# Nanobody design against the flagellar secretion chaperone FliS

The nanobody covers a largely helical surface of bacterial FliS, where aromatic and aliphatic side chains lie among polar and charged ones. All structures and binding effects here are computed, not measured in a laboratory.

Target sequence: MDQRRHAERTYHSVRVKTASGPRVILMFYEGGLKAAGLAKRKIIEGNIREAYKYRGKLLCVLSGLLSSLTVEAGHKEVNSFLFLYSYMSKLAREAQIDKQDHASFDEIMRILTELRSSWQRMLVDNGIV

Starting nanobody: QVQLVEYGGGSVQAGGYLRLSCVASGSTISTYLVGWYRQAPGKERELVASILGSGSANYADSVKGRFTISRDNAKNTVYLQMNSLKPEDTAVYYCAAVKLASPFREYWGQGTQVTVSS

Structure prediction before any mutation:
């Protein structure tokens, strides 16, 4: 019984849903990229006050993405989007802006660039844009 | 549908190394976001490392510099090289993969036990 049940549950999946439509999610990725890029630029320019402003905008976007996630009830509550968005939020919150270190924003931009590209491709392939 | 199977778990002494494999079947995962997660007894599951289709990798602070995630798309496989293992790395390690497209379905392997002894 346990071995059969175990084998039957070896391959499972969890549906990840968003409360926002796919076009809105793309807008979040694009807005996050813009905010992260501006924060980085302001760090490089030594404009620490403006860098914090754009970090704040980035954090709002990431909060919106986190708020948009839903997961099927009764399943394990782990999903890769939750962790990836949370990781980026942690990077932004812990960024050493006052020390003119833009490394966290570089990493966030790298992640968001891939997410945007994949999401844009999906929208095009499905005739949404 | 995608099926994931983890290989390479086992017991090792502290300071040792292991290499985990996540082998996918059913569909190609070359464009998927793939992650390794772990869960120690009594703890919540946590991300260890993830890799995007581009090869861009991300790591938890606790494993940065010790673990390396990589992918071999010809073999439809994602690896986790674990070096300088510590007892606190003891956990069940899970592979998960999600296509960055609608419908969003995340596939999970059954997990493989890693035990690191003092």
């Amino acid at each position: 019984m346990d071995q059969r049940r175990h084998a039957e549950r070896t391959y499972h999946s969890v549906r990840v849903k968003t409360a926002s439509g796919p076009r809105v999610i793309l807008m979040f990725y694009e807005g996050g990229l813009k905010a992260a890029g501006l924060a980085k630029r302001k760090i490089i320019e030594g404009n620490i006050r403006e860098a914090y402003k754009y970090r704040g905008k980035l954090l709002c976007v990431l909060s919106g993405l986190l708020s948009s996630l839903t997961v099927e009830a009764g399943h394990k509550e782990v999903n890769s989007f939750l962790f990836l968005y949370s990781y980026m939020s942690k990077l932004a919150r812990e960024a050493q802006i006052d020390k003119q270190d833009h490394a966290s924003f570089d990493e966030i931009m790298r992640i968001l660039t891939e997410l945007r590209s994949s999401w844009q491709r999906m929208l095009v392939d499905n005739g949404i844009v | 549908q995608v099926q994931l199977v983890e290989y390479g778990g086992g017991s090792v002494q502290a300071g040792g190394y292991l290499r985990l494999s996540c082998v996918a079947s059913g569909s190609t995962i070359s464009t998927y976001l793939v992650g390794w997660y772990r869960q120690a007894p009594g703890k919540e599951r946590e991300l260890v490392a993830s890799i995007l289709g581009s090869g861009s990798a991300n790591y938890a602070d606790s494993v940065k510099g010790r673990f390396t995630i990589s992918r071999d798309n010809a073999k439809n496989t994602v690896y986790l090289q674990m070096n300088s293992l510590k007892p606190e790395d003891t956990a069940v390690y899970y592979c998960a993969a999600v296509k960055l497209a609608s419908p969003f379905r995340e596939y999970w392997g059954q997990g493989t036990q890693v035990t690191v002894s003092s």

Numbering runs sequentially along each chain, without an antibody scheme. Every change is made in the binder and judged against the current lead, initially the starting nanobody.

## Trial 1: Leu33Lys and Gly53Ser

Leu33Lys with Gly53Ser weakens predicted binding. In the lead, CDR1 Leu33 rests against target Ser80, and the backbone of CDR2 Gly53 hydrogen-bonds to target Glu114. The variant has no reliable pose, so its contacts are unknown. Burying a charge or losing glycine's flexibility could each be costly.

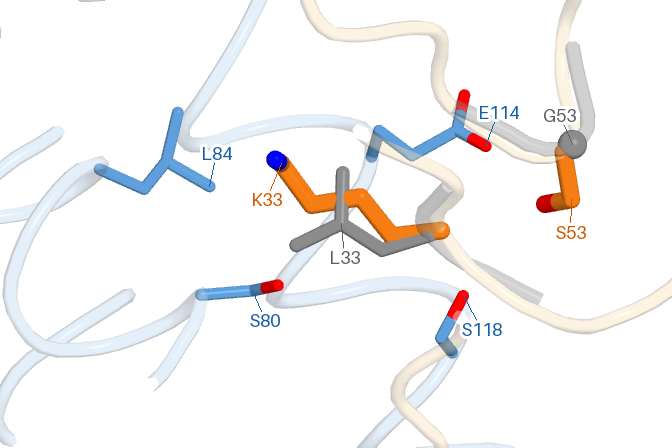
Leu33Lys and Gly53Ser overlaid on the lead's pose, with old side chains gray, new ones orange, and target Ser80, Leu84, Glu114 and Ser118 blue. Throughout, dashed lines are the polar contacts of just the one model drawn; some don't hold up in repeat predictions, and the text doesn't count them.

## Trial 2: Asn58Leu and Ala101Phe

Within the binder, Asn58Leu and Ala101Phe decrease predicted affinity. CDR2 Asn58 lies against target Tyr87 and Ile111, and CDR3 Ala101 against target Met122. Greasier side chains might seem to suit these neighbors, but the variant cannot be placed confidently, and the cause stays open.

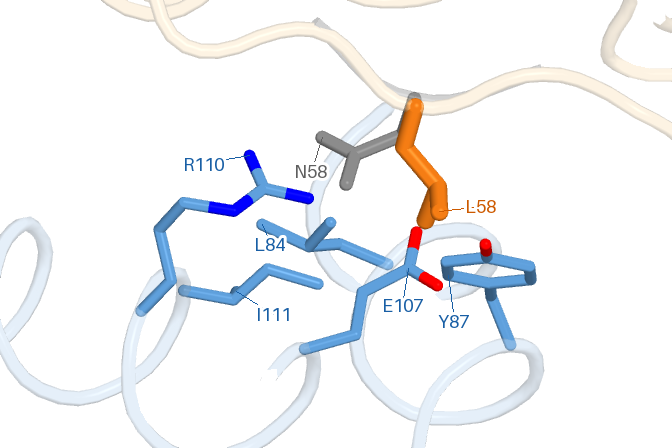
Asn58Leu overlaid on the lead's pose near target Tyr87 and Ile111.

## Trial 3: Leu33Trp and Leu52Ser

For Leu33Trp with Leu52Ser, modelled binding is down. The lead's Leu33 meets target Ser80, while CDR2 Leu52 leans on target Glu114. No dependable pose emerges. Tryptophan may crowd its site, or serine may leave too little nonpolar surface.

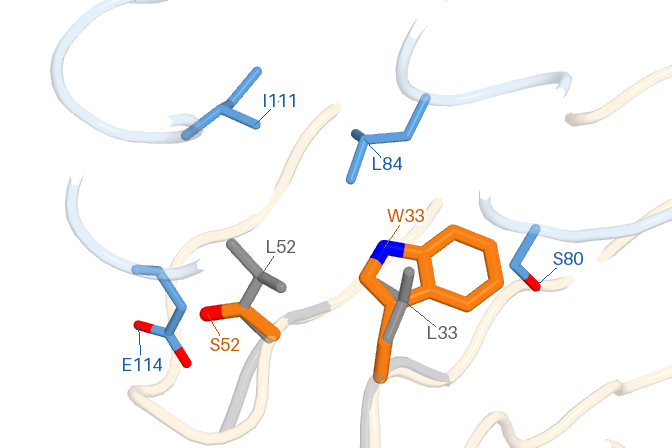
Leu33Trp and Leu52Ser overlaid on the lead's pose near target Ser80, Leu84 and Glu114.

## Trial 4: Asn58Ala and Leu100Phe

With Asn58Ala and Leu100Phe, predicted affinity improves greatly over the current lead, and both changes are carried forward. Ala58 keeps target Tyr87 and trades Ile111 for Phe83. In CDR3, Phe100 meets the same target residues as leucine did: Phe81, Leu115 and Ser118.

The pose shifts, bringing binder Leu33 and Leu52 onto target Leu84 and binder Ala60 onto target Phe83. Some CDR3 contacts disappear, including the backbone bond from binder Phe104 to target Val16. Closer seating on the hydrophobic patch may explain the gain, though neither change can be credited alone.

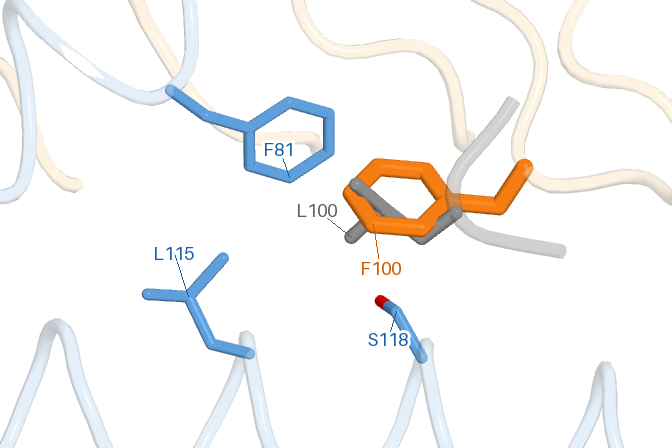
Leu100Phe beside target Phe81, Leu115 and Ser118.

## Trial 5: Ser54Arg and Phe100Asn

Ser54Arg with Phe100Asn leaves predicted binding about as it is, and the lead stands. CDR2 Arg54 keeps the backbone hydrogen bond to target Glu114 but replaces serine's side-chain bond with packing. Asn100 only grazes target Phe81, Ser118 and Met122. In the shifted pose, binder Ser56 gains contacts with target Ile111 and Glu114, perhaps offsetting the lost ring.

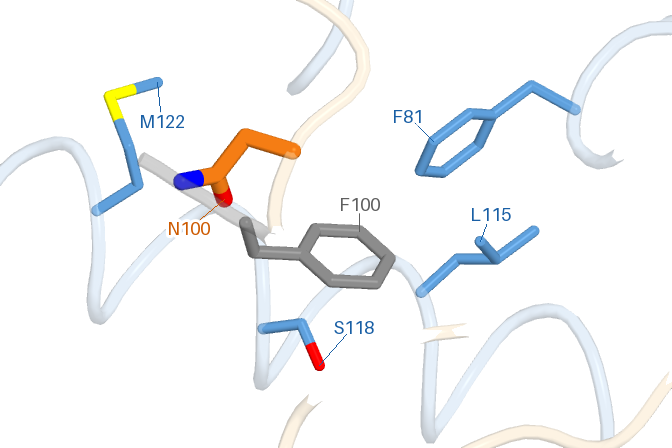
Phe100Asn near target Phe81, Leu115, Ser118 and Met122.

## Trial 6: Phe100Leu and Glu106Ala

Together, Phe100Leu and Glu106Ala sharply decrease computed affinity. Leu100 retains target Phe81 and Ser118 but loses Leu115. CDR3 Glu106 lies against target Glu77, whereas alanine just brushes target His12 and Val14. Both changes thin the packing, but this partial reversal of trial 4 does not isolate position 100.

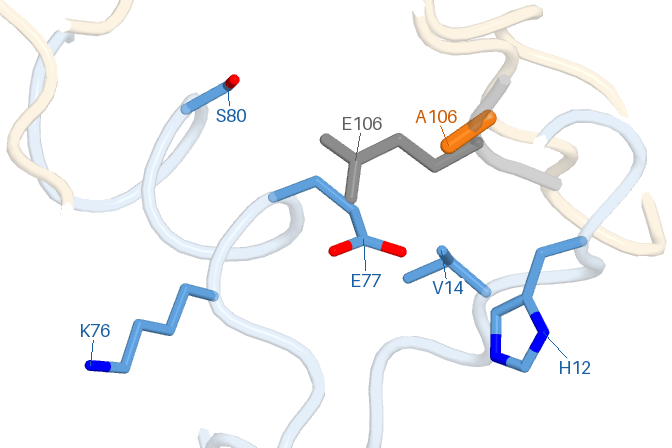
Glu106Ala near target His12, Val14 and Glu77.

## Trial 7: Leu33Asp and Tyr107Ile

The prediction for Leu33Asp with Tyr107Ile is that binding is far down. Leu33 now covers target Ser80 and Leu84, while CDR3 Tyr107 has no stable target contact. The variant's placement is uncertain. A carboxylate beside target Leu84 is a plausible penalty, although the tyrosine could also support its own loop.

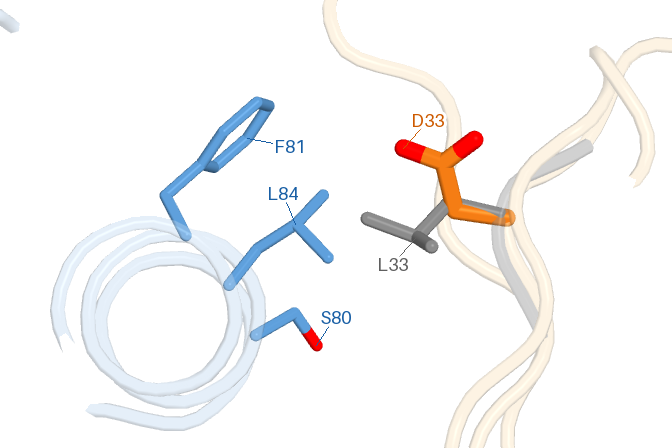
Leu33Asp overlaid on the lead's pose near target Ser80, Phe81 and Leu84.

## Trial 8: Leu52Ala and Ser54Asn

After Leu52Ala and Ser54Asn, predicted affinity is greatly diminished. In the lead, Leu52 spans target Leu84, Ile111 and Glu114, and Ser54 hydrogen-bonds to that glutamate through backbone and side chain. The variant finds no convincing pose. Alanine may leave a gap where leucine bridges the helices.

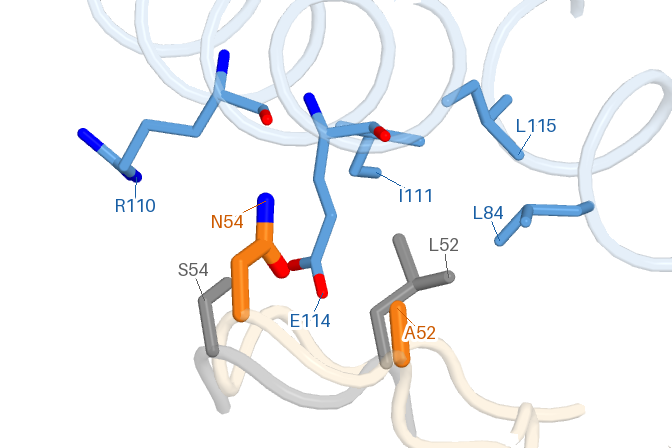
Leu52Ala and Ser54Asn overlaid on the lead's pose near target Leu84, Ile111 and Glu114.

## Trial 9: Leu52Tyr and Pro103Phe

Leu52Tyr with Pro103Phe greatly weakens modelled binding. The changes replace Leu52, seated on target Leu84, Ile111 and Glu114, and CDR3 Pro103, which touches target Arg15. The resulting pose cannot be trusted. Tyrosine may be too bulky, or losing proline may loosen CDR3.

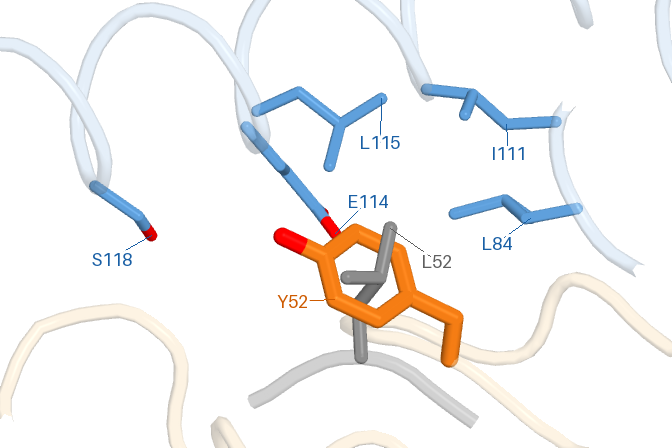
Leu52Tyr near target Leu84, Ile111 and Glu114.

## Trial 10: Gly55Ser and Ala58Val

In CDR2, Gly55Ser and Ala58Val lower predicted affinity. Ser55, like glycine, scarcely reaches target Glu114. Val58 keeps target Tyr87 but exchanges Phe83 for Ile111, resembling the original asparagine. The pose moves, parting binder Ser50 from target Phe83 and breaking the Gly53 backbone bond to target Glu114. Extra bulk at either site may unseat the loop.

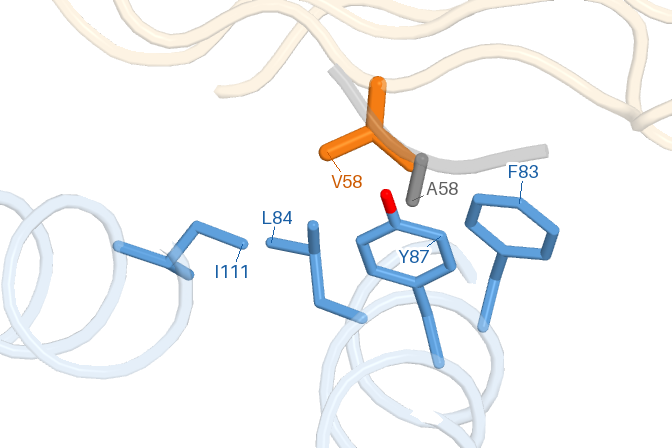
Ala58Val among target Phe83, Tyr87 and Ile111.

## Trial 11: Ser54Phe and Phe100Tyr

For Ser54Phe with Phe100Tyr, computed binding is roughly flat, so neither is kept. Phe54 preserves the backbone bond to target Glu114 and packs against it in place of serine's side-chain bond. Tyr100 holds target Phe81 and Ser118 but loses Leu115. As the pose shifts, a new backbone bond from binder Gly55 to target Glu114 may help balance the losses.

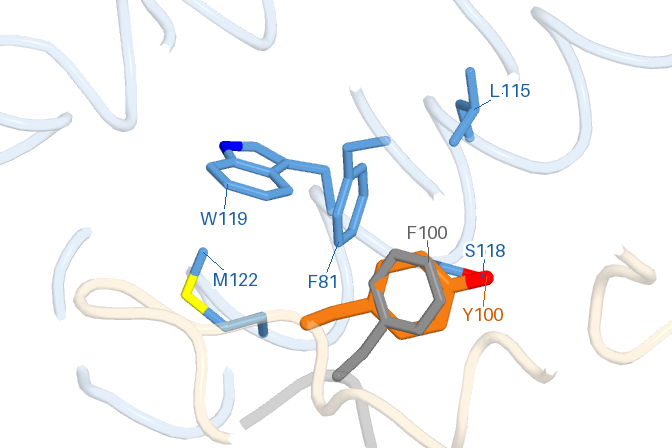
Phe100Tyr near target Phe81, Leu115 and Ser118.

## Trial 12: Ser50Asn and Ser54Leu

With Ser50Asn and Ser54Leu, predicted affinity improves, and this variant becomes the current lead. CDR2 Ser50 packs against target Phe83; asparagine also reaches target Leu84 and hydrogen-bonds to the backbone of target Ser80. Leu54 swaps serine's side-chain bond for packing on target Glu114.

Binder Gly55 and Ser56 add backbone bonds to that glutamate, so positions 53 through 56 all engage it. Backbone NH groups are good partners for a carboxylate. Both this cradle and the asparagine's bond may contribute.

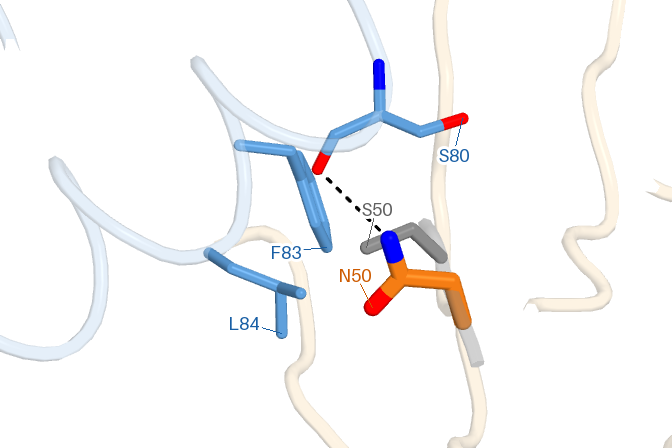
Ser50Asn beside target Ser80, Phe83 and Leu84.

## Trial 13: Ala57Ile and Phe100Trp

Ala57Ile with Phe100Trp strongly weakens predicted binding. CDR2 position 57 stays peripheral, skimming target Tyr87 and Glu107 either way. Trp100 adds target Leu115 to the lead's Phe81, Ser118 and Trp119 contacts. However, binder Asn50 leaves target Leu84, Ala60 leaves target Phe83, and Gly53 loses its bond to target Glu114. Those losses may outweigh the larger ring's reach.

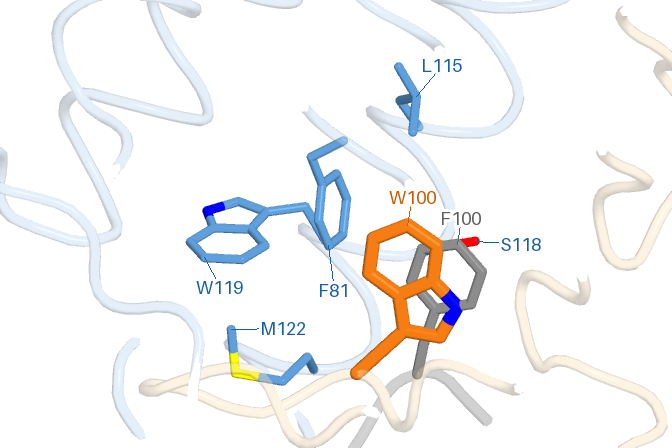
Phe100Trp among target Phe81, Leu115, Ser118 and Trp119.

## Trial 14: Thr31Ile and Tyr59Gly

Within the binder, Thr31Ile and Tyr59Gly decrease expected affinity. CDR1 position 31 loses a faint contact with target Arg121, and CDR2 position 59 remains marginal to target Phe83 and Tyr87. The pose shifts, and framework Lys64 loses its hydrogen bond and packing with target Tyr87. The effect may be indirect, since glycine can loosen a strand.

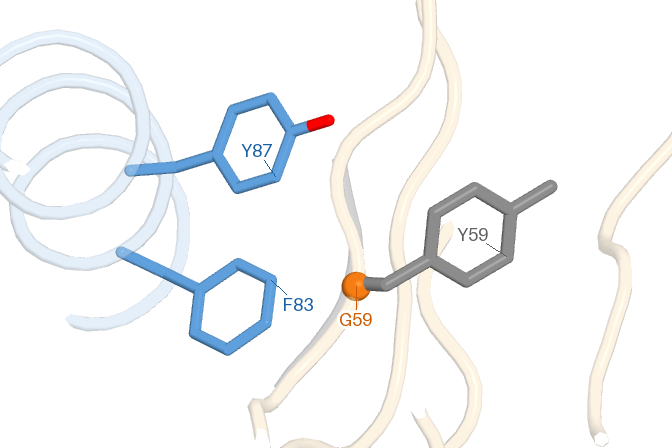
Tyr59Gly near target Phe83 and Tyr87.

## Trial 15: Gly55His and Tyr59Trp

For Gly55His with Tyr59Trp, predicted binding is steeply down. His55 gives up glycine's backbone bond to target Glu114, instead bonding to target Glu107 and touching Ile111. Trp59 makes firmer contact with target Tyr87. The binder shifts, pulling Asn50 off target Phe83 and Leu84 and breaking Gly53's backbone bond. The new contacts apparently cannot replace these central ones.

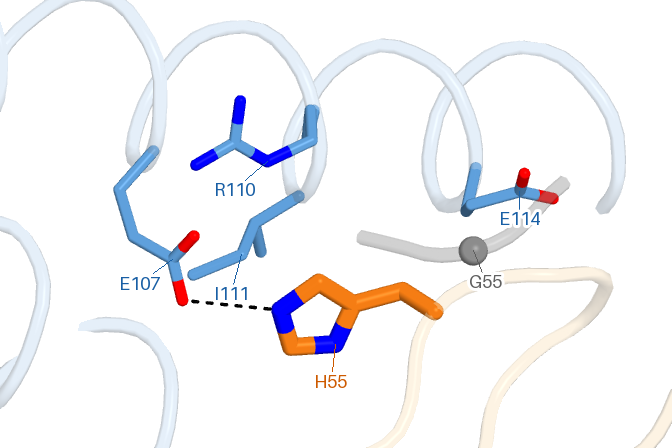
Gly55His near target Glu107, Ile111 and Glu114.

## Trial 16: Leu52Ile and Leu54Arg

After Leu52Ile and Leu54Arg, modelled affinity falls far below the lead's. Ile52 meets the same target residues as leucine: Leu84, Glu114 and Leu115. Arg54 keeps its backbone bond to target Glu114 but loses the packing, and binder Gly53 and Gly55 lose their bonds to it. Since Arg54 is tolerated in trial 5, isoleucine's branching may be distorting the loop, though the backgrounds differ.

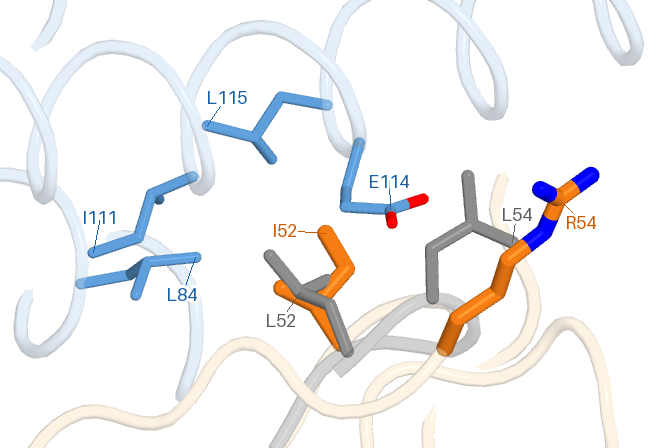
Leu52Ile and Leu54Arg near target Leu84, Glu114 and Leu115.

## Trial 17: Asn50Pro and Gly55Asn

Asn50Pro with Gly55Asn greatly weakens computed binding. Pro50 still contacts target Phe83 and Leu84 but cannot donate a hydrogen bond to the target Ser80 backbone. Asn55 loses target Glu114 and merely grazes Arg110. In the shifted pose, binder Gly53 and Leu54 also release the glutamate, so losing both polar anchors likely explains the drop.

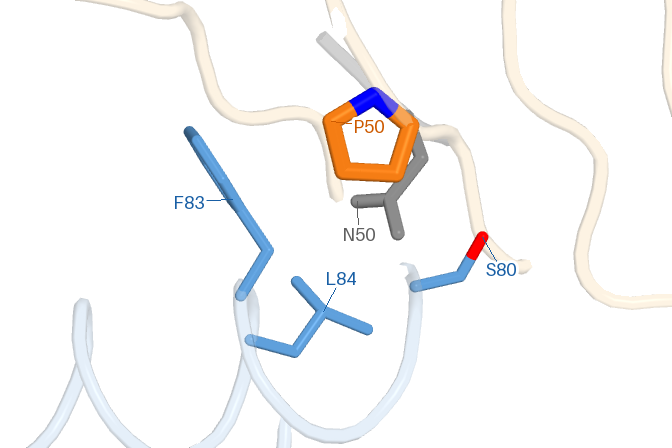
Asn50Pro beside target Ser80, Phe83 and Leu84.

## Trial 18: Leu54His and Phe100Val

Together, Leu54His and Phe100Val reduce predicted affinity. His54 keeps leucine's contacts with target Glu114, and Val100 still meets target Phe81, Ser118 and Trp119, so the direct contacts explain little. Elsewhere, binder Gly53 loses its bond to target Glu114, and binder Phe104 leaves target Met122.

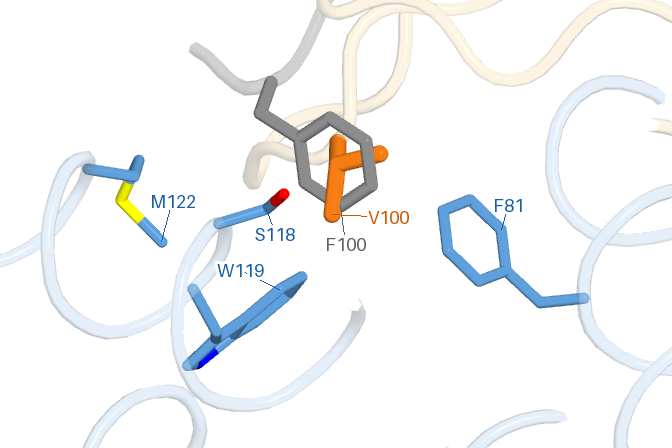
Phe100Val near target Phe81, Ser118 and Trp119.

## The resulting design

The best design is the trial 12 variant, carrying Ser50Asn, Ser54Leu, Asn58Ala and Leu100Phe. It is predicted to bind far better than the start, with a confidently modelled interface.

Final nanobody: QVQLVEYGGGSVQAGGYLRLSCVASGSTISTYLVGWYRQAPGKERELVANILGLGSAAYADSVKGRFTISRDNAKNTVYLQMNSLKPEDTAVYYCAAVKFASPFREYWGQGTQVTVSS

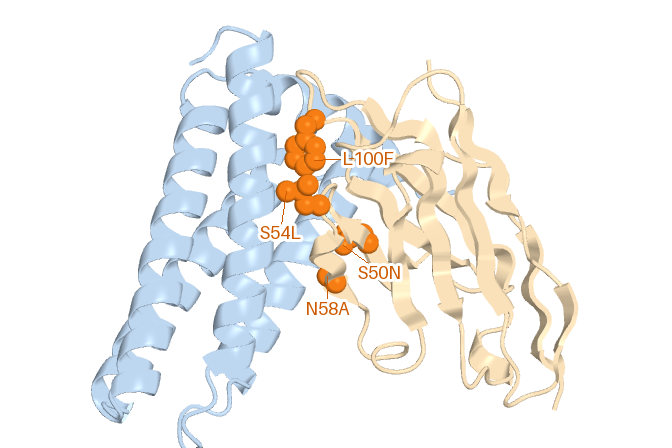
The whole final complex, with the target pale blue, the binder pale orange, and side chains that differ from the start as orange spheres.

## What FliS wants from a binder

The predictions favor a CDR2 backbone that cradles target Glu114, with glycine at binder positions 53 and 55. Position 54 accepts varied side chains in some pairings, with leucine in the best design. Around target Phe83, Leu84 and Tyr87, they favor leucines at binder positions 33 and 52, a small alanine at 58, and an asparagine at 50 that reaches the target Ser80 backbone. Framework Asp61 forms a salt bridge with target Lys90, and framework Lys64 bonds to target Tyr87.

In CDR3, Phe100 and Phe104 cover target Phe81 and Trp119. Phenylalanine is the best-supported choice at 100, although variants with tyrosine or asparagine there hold level.

Because changes come in pairs, individual preferences remain inferences. The predictions argue against charge or bulk at binder position 33, replacing Leu52 or the CDR2 glycines, enlarging Ala58, and gaining peripheral contacts at the expense of the hold on target Glu114 and the Phe83–Leu84 patch.